Mutations in a minibinder against a Vibrio HPt domain-containing protein

The target is an HPt domain-containing protein from Vibrio.

Target sequence: MLDFNTIKAMVDNDEDVIMVLLATYLEDYGDCVDKITTLVESHDWHELFLFSHSLKGTLKIIGENSVTQRLENIEHAARQNQAPLNEDLEHAKSELAAIQSQIQHYLANENAYE

Starting binder sequence: SLEELRLDIGILLHFSQKLKNVAAGMIADAKGALAAAQQAGDGRETRRVRRKLHRKQRAMRTVKARERRQLRQLIEAAQ

Folding the sequences together gives this model.
């Protein structure tokens, strides 16, 4: 889940920068659950590693520190050409969907104040 | 490791470029709104949108400054 206090601290409470960060994340990774699902189903472990590492790195840039632990497990398994544990996949997909909902809600509220 | 550093730098540069692209779009939108308010002769709207434009321009400067700081932090953490 995103911690908006952490995000605010990272950008000195500049709400325009927060909007840029969150809109950019949604543009790049709004379909990340589907992407992970597809890569696992196709056993494309190299691409799963690259995608998981990229998603983890991007989430760290926006201050997320919970689902990134699951993504680390997923990328580790993929690097060894192994299917990730189902527990890690289920938790990651659930948390990523929740993060997407947090971002969509935040952006909708900011548009209401414009 | 150096390979992980290379990947992390790539992620930062890629995401930061996309941040700049989004910020540039917000600036362009605000410039369009400013032009429309000026053409309409709406002084109150012109001042409102001009302040919005300045905030978006500041956000772009912050995005650029963050990229430089985060790149330095990645390099320093790898040593």
């Amino acid at each position: 889940m995103l911690d908006f206090n952490t995000i605010k601290a990272m950008v000195d409470n500049d709400e325009d920068v927060i909007m840029v960060l969150l809109a950019t994340y949604l543009e790049d990774y709004g379909d990340c659950v589907d992407k992970i699902t597809t890569l696992v189903e196709s056993h494309d472990w190299h691409e799963l590693f690259l995608f998981s590492h990229s998603l983890k790195g991007t989430l760290k840039i926006i201050g997320e520190n919970s689902v990134t632990q699951r993504l680390e497990n997923i990328e580790h398994a993929a690097r060894q050409n192994q299917a990730p544990l189902n527990e890690d996949l289920e938790h990651a997909k659930s948390e990523l969907a929740a993060i997407q909902s947090q971002i969509q809600h935040y952006l909708a509220n900011e548009n209401a104040y414009e | 490791s150096l390979e992980e550093l290379r990947l992390d730098i790539g992620i930062l540069l890629h995401f930061s470029q996309k941040l700049k692209n989004v910020a540039a779009g917000m600036i362009a939108d605000a410039k369009g709104a400013l032009a429309a308010a000026q053409q309409a002769g709406d002084g109150r709207e012109t001042r409102r949108v001009r302040r919005k434009l300045h905030r978006k321009q500041r956000a772009m400067r912050t995005v650029k400054a963050r990229e430089r700081r985060q790149l330095r932090q990645l390099i320093e953490a790898a040593q």

All structures described here, and every gain, loss or lack of change in binding, are computed estimates rather than measurements.

The first mutant, Arg55Tyr/Ala59Asn, alters two residues in the binder's second helix. Both meet target Asp16, Arg55 through a salt bridge and Ala59 through packing. The predicted interface is likely far worse than that of the parent, meaning the best design so far, which stays in place until a mutant surpasses it. The mutant cannot be placed reliably on the target, so its contacts offer no explanation and neither mutation can be singled out.

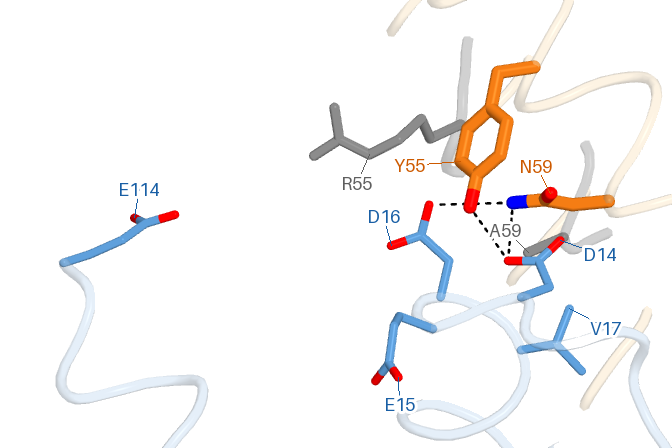
Arg55Tyr/Ala59Asn near target Asp14, Glu15, Asp16 and Val17, with old side chains in gray, new ones in orange and target residues in blue. Only one of the repeated predictions is pictured each time, with dashes for its possible hydrogen bonds; the description keeps to bonds found in a majority of the models.

Leu19Phe changes a first-helix residue that packs against target Val20, Leu21 and Thr24. According to the prediction, it makes the binder much worse at holding the target. Phe19 keeps Leu21 but trades its other partners for target Val11 and Val17, and binder Phe15 loses target Tyr25. The ring is probably too bulky for this site and shifts the helix.

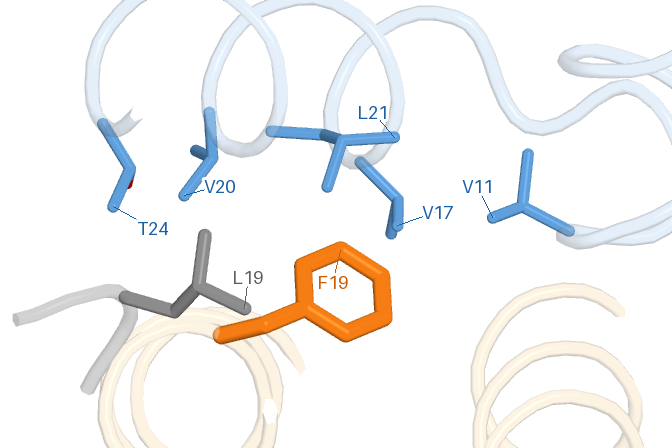
Leu19Phe with target Val11, Val17, Val20, Leu21 and Thr24.

Ala23Val enlarges a side chain one turn further along, which rests on target Val20. In the model, it appears to enhance binding. Val23 retains that partner, and its extra methyl groups plausibly cover the nonpolar surface more fully. Binder Leu12 also gains contact with target Ile61, while the salt bridge from binder Arg55 to target Asp16 disappears, suggesting that it is dispensable. This mutant becomes the parent.

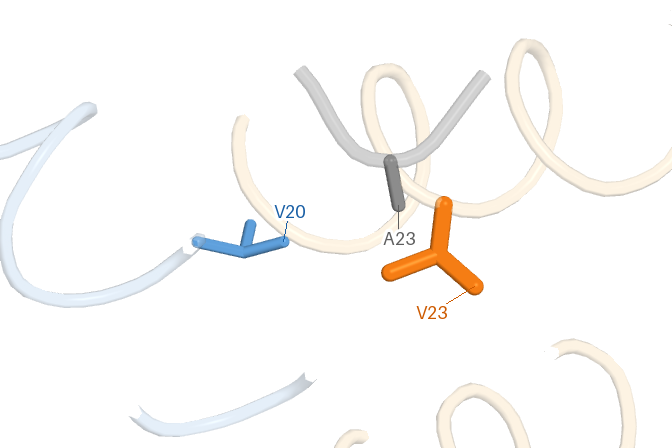
Ala23Val beside target Val20.

Thr62Ile replaces a second-helix residue that, in this parent, packs against target Val11 and Val17 and hydrogen-bonds to Asp14 in a target loop. Given this mutation, the model would expect essentially unaltered binding. Ile62 touches all three residues but cannot form the hydrogen bond. Its larger nonpolar surface, along with a salt bridge gained between binder Arg58 and target Asp14, may offset the loss. Thr62 is retained.

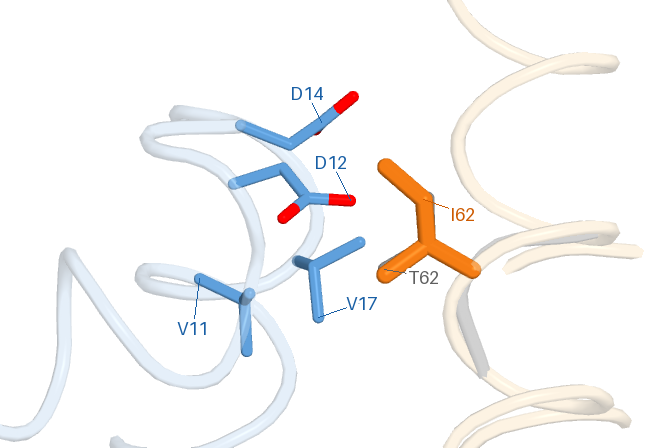
Thr62Ile with target Val11, Asp12, Asp14 and Val17.

Met26Phe puts a ring in place of a flexible first-helix side chain lying against target Val20. The modeled interface is likely worse than the parent's. Phe26 still touches Val20 and finds no new partner, while binder Arg66 loses its contact with target Leu21 and its hydrogen bond to the backbone of target Ile61. The rigid ring may disturb how the binder sits, although the link to these distant losses is unclear.

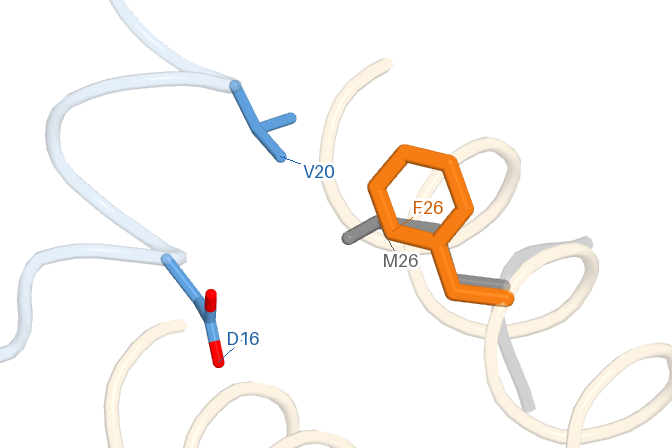
Met26Phe with target Asp16 and Val20.

Leu12Ala shortens a first-helix residue that packs against target Ile61. The prediction is that the binder becomes no better or worse at holding the target. Ala12 hardly reaches Ile61, and binder Ile11 and Phe15 lose target Gly57 and Ile62, respectively. These contacts seem to contribute little, and the parent keeps Leu12.

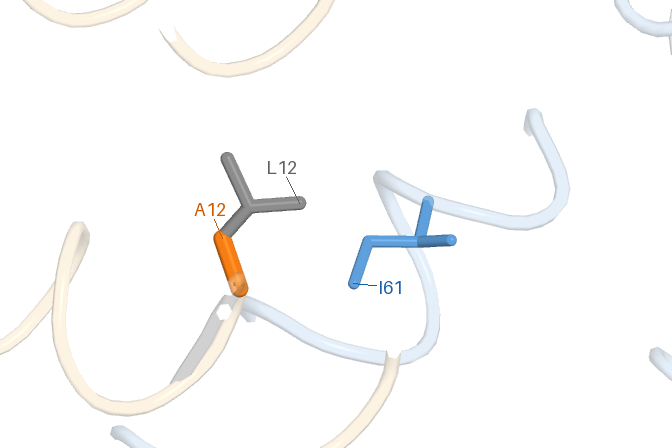
Leu12Ala beside target Ile61.

Thr62Val swaps a hydroxyl for a methyl group in the residue that contacts target Val11 and Val17 and hydrogen-bonds to target Asp14. As modeled, it appears to impair binding. Val62 touches the same residues as Ile62 did, again without the hydrogen bond and with binder Arg58 pairing with Asp14. This time, however, binder Arg66 also loses its bond to the target Ile61 backbone. Valine may be too small to repay the lost polar contact through packing.

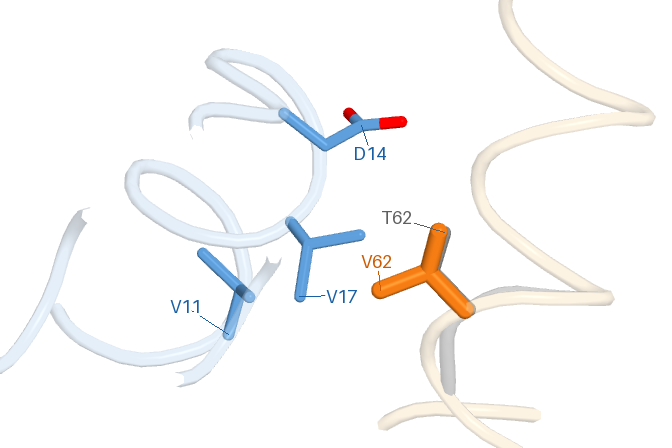
Thr62Val with target Val11, Asp14 and Val17.

Thr62Asp introduces a negative charge at the same position, where threonine meets target Val11, Asp14 and Val17. Here the model would expect greatly diminished binding. Asp62 loses all of those contacts and ends up close to target Asp12. A carboxylate is probably repelled by this acidic stretch and is also a poor partner for the valines.

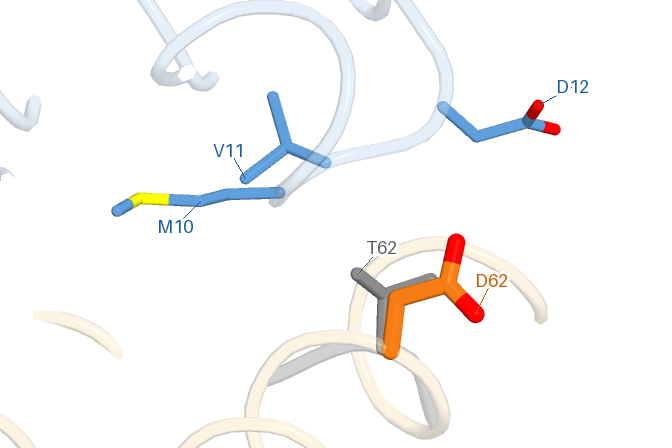
Thr62Asp with target Met10, Val11 and Asp12, with the parent binder laid onto the new pose.

Phe15Trp/Lys18Asn changes two first-helix residues. Phe15 nestles among target Thr24, Tyr25, Thr58, Ile61 and Ile62, while Lys18 touches target Thr24 and forms a salt bridge with target Asp28. The computed interface is likely far worse than the parent's. Trp15 gains target Leu21 but loses Thr24 and Tyr25, Asn18 makes no stable contact, and binder Leu19 and Val23 slip off target Val20. An oversized ring, the missing charge pair or both could be responsible.

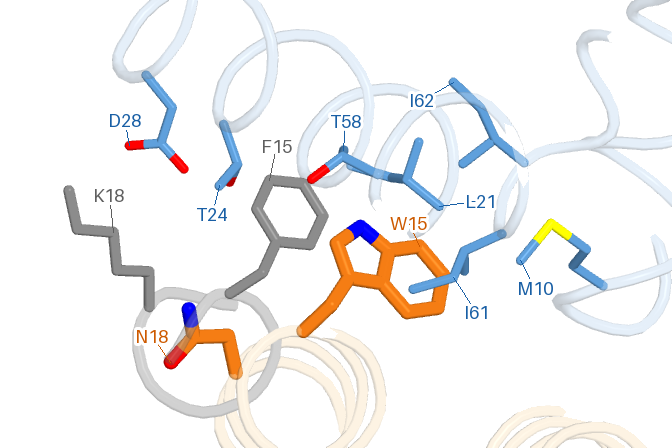
Phe15Trp/Lys18Asn with target Leu21, Thr24, Asp28, Thr58, Ile61 and Ile62.

Leu12Glu/Lys18His replaces the leucine lying on target Ile61 and the lysine that touches target Thr24 and pairs with target Asp28. According to the prediction, the pair makes the binder worse at holding the target. Glu12 has little contact with Ile61, while His18 keeps Thr24 and hydrogen-bonds to target Glu27 and Asp28. A mostly neutral histidine may be an inadequate substitute for lysine beside these acids. Shortening Leu12 was tolerated earlier, but a charge there is a different change and could share the cost.

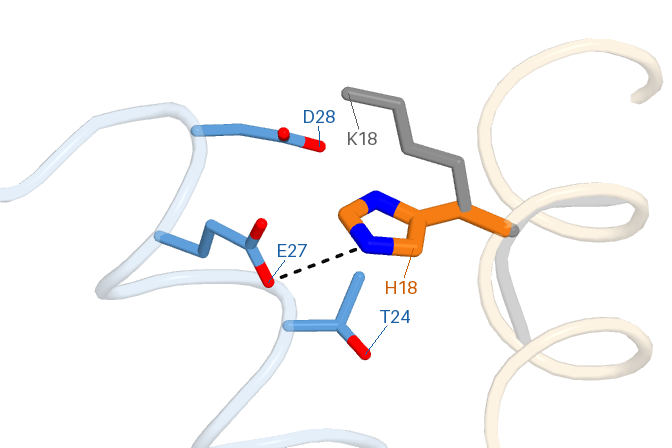
Lys18His with target Thr24, Glu27 and Asp28.

Val22Arg exchanges a first-helix residue whose only partner is target Val20. The modeled mutation appears to enhance binding. Arg22 packs against target Val20 and Ala23, hydrogen-bonds to target Thr24 and forms a salt bridge with target Glu27. Its long stem apparently preserves the nonpolar contact while carrying a positive charge to an acid that valine cannot reach. The mutant, which also carries Val23, becomes the parent.

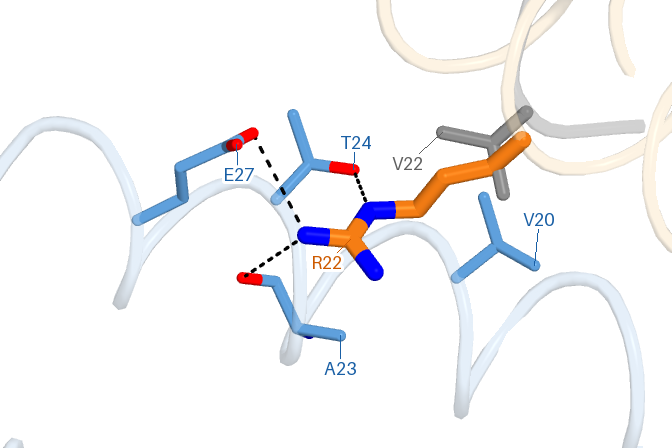
Val22Arg with target Val20, Ala23, Thr24 and Glu27.

Leu19Tyr/Arg22Glu alters the leucine resting on target Val20, Leu21 and Thr24, together with the arginine that spans target Val20, Ala23, Thr24 and Glu27. Given these mutations, the model would expect sharply diminished binding. Tyr19 retains only Leu21, Glu22 retains only Val20, and binder Val23 moves from target Val20 to Val17. The result is consistent with crowding by a ring at position 19, as with phenylalanine, and with the charge reversal near Glu27, but the two effects cannot be separated.

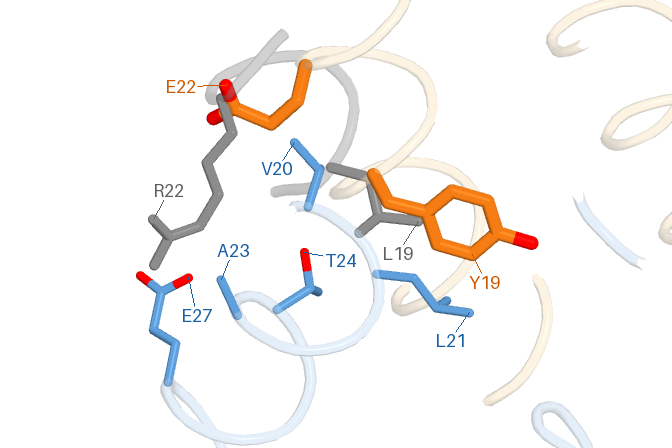
Leu19Tyr/Arg22Glu with target Val20, Leu21, Ala23, Thr24 and Glu27.

His14Phe changes a first-helix residue that only grazes target Asp28. The predicted interface is likely about equal to the parent's. Phe14 is just as marginal a contact, and the surrounding interactions are unchanged. The position probably lies too far toward the edge for a nonpolar ring to help, and His14 stays.

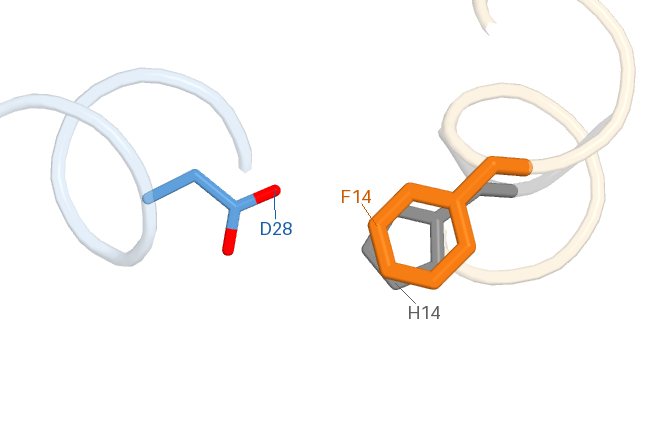
His14Phe beside target Asp28.

Leu19Gln/Lys52Val replaces the leucine on target Val20, Leu21 and Thr24 and a second-helix lysine with no lasting target contact. By the prediction, the binder is no better or worse at holding the target. Gln19 keeps Val20 and Thr24, binder Phe15 picks up Leu21, and Val52 remains away from the interface. Position 19 thus seems more tolerant of polarity than of aromatic bulk. Neither mutation is carried forward.

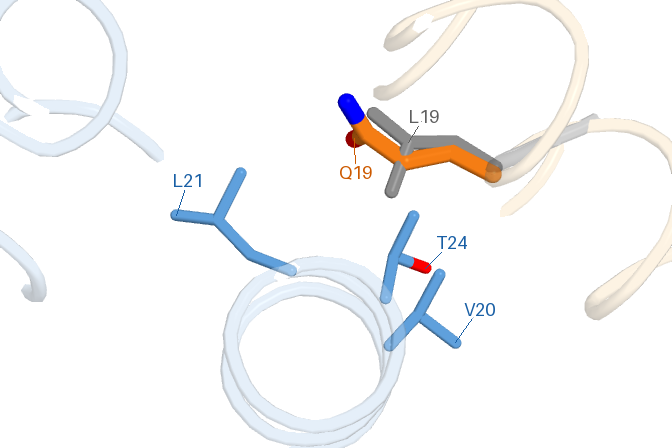
Leu19Gln with target Val20, Leu21 and Thr24.

Ser16Phe/Leu19Ala enlarges one first-helix residue and shrinks another. Ser16 has no consistent partner, whereas Leu19 lies against target Val20, Leu21 and Thr24. In the model, the combination appears to enhance binding. Phe16 packs onto target Ile61, and Ala19 only brushes the leucine's former partners. Binder Phe15 gains target Leu21, binder His14 hydrogen-bonds to target Asp28, and binder Arg66 moves its backbone hydrogen bond from target Ile61 to Met10. Binder Arg22 loses its bond to target Thr24 but keeps its salt bridge. Added nonpolar packing and extra room at position 19 may both help, since neither mutation is tested alone. This mutant becomes the parent.

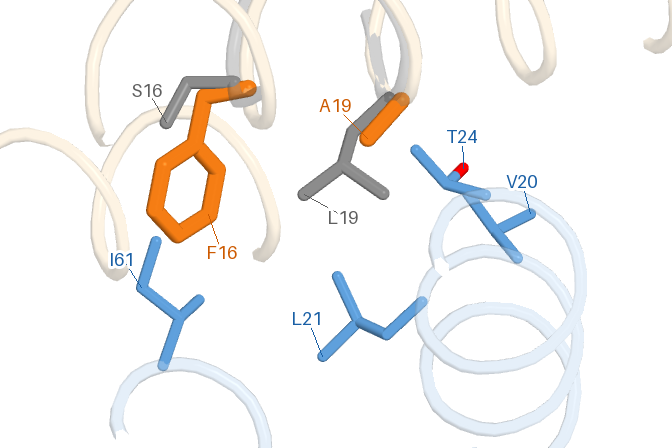
Ser16Phe/Leu19Ala with target Val20, Leu21, Thr24 and Ile61.

Val49Leu/Arg66Leu changes two second-helix residues. Val49 makes no stable target contact, while Arg66 packs against target Met10 and hydrogen-bonds to its backbone. The model would expect binding to be about unaltered. Leu49 also stays clear of the target, Leu66 preserves the packing on Met10, and binder Arg69 takes over the hydrogen bond. That replacement may explain why the loss of Arg66 is tolerated. The parent is retained.

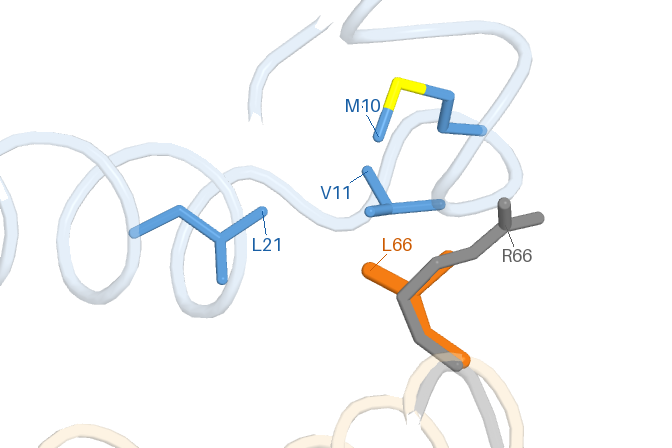
Arg66Leu with target Met10, Val11 and Leu21.

The best design overall is Ser16Phe/Leu19Ala/Val22Arg/Ala23Val, with all of its mutations in the first helix. Its interface is modeled with confidence, and it is predicted to bind far better than the starting design.

Final binder sequence: SLEELRLDIGILLHFFQKAKNRVAGMIADAKGALAAAQQAGDGRETRRVRRKLHRKQRAMRTVKARERRQLRQLIEAAQ

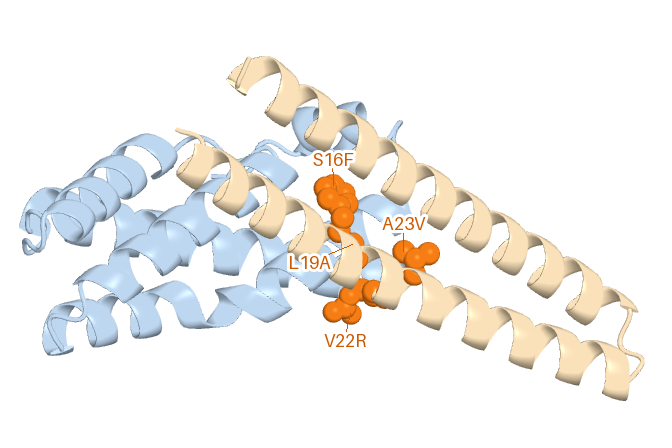
The final complex, with the target in pale blue, the binder in pale orange and side chains that differ from the start as orange spheres.

Against this target, the predictions favor a first helix that combines well-fitted nonpolar packing with positive charges along one side. Binder Phe15 is the hub, lying among target Leu21, Thr24, Tyr25, Thr58, Ile61 and Ile62. Phenylalanine at position 16 is favored in combination with alanine at 19, and valine at 23 and methionine at 26 suit target Val20. Lys18 and Arg22 supply long, basic side chains for target Asp28 and Glu27. On the second helix, position 62 takes threonine or isoleucine against target Val11 and Val17. Binder Glu4, Leu7, Asp8 and Ile11, around target His53 and Arg79, and binder Lys56, paired with target Asp16, also contribute contacts but remain untested.

The predictions disfavor aromatic rings at position 19, phenylalanine at 26, and valine or especially aspartate at 62. Tryptophan at 15, glutamate at 12 or 22, replacement of Lys18, and Arg55Tyr/Ala59Asn also warrant caution, although each is seen only in a double mutant. Alanine at 12, phenylalanine at 14, and the changes tried at 49, 52 and 66 appear tolerated but bring no predicted gain.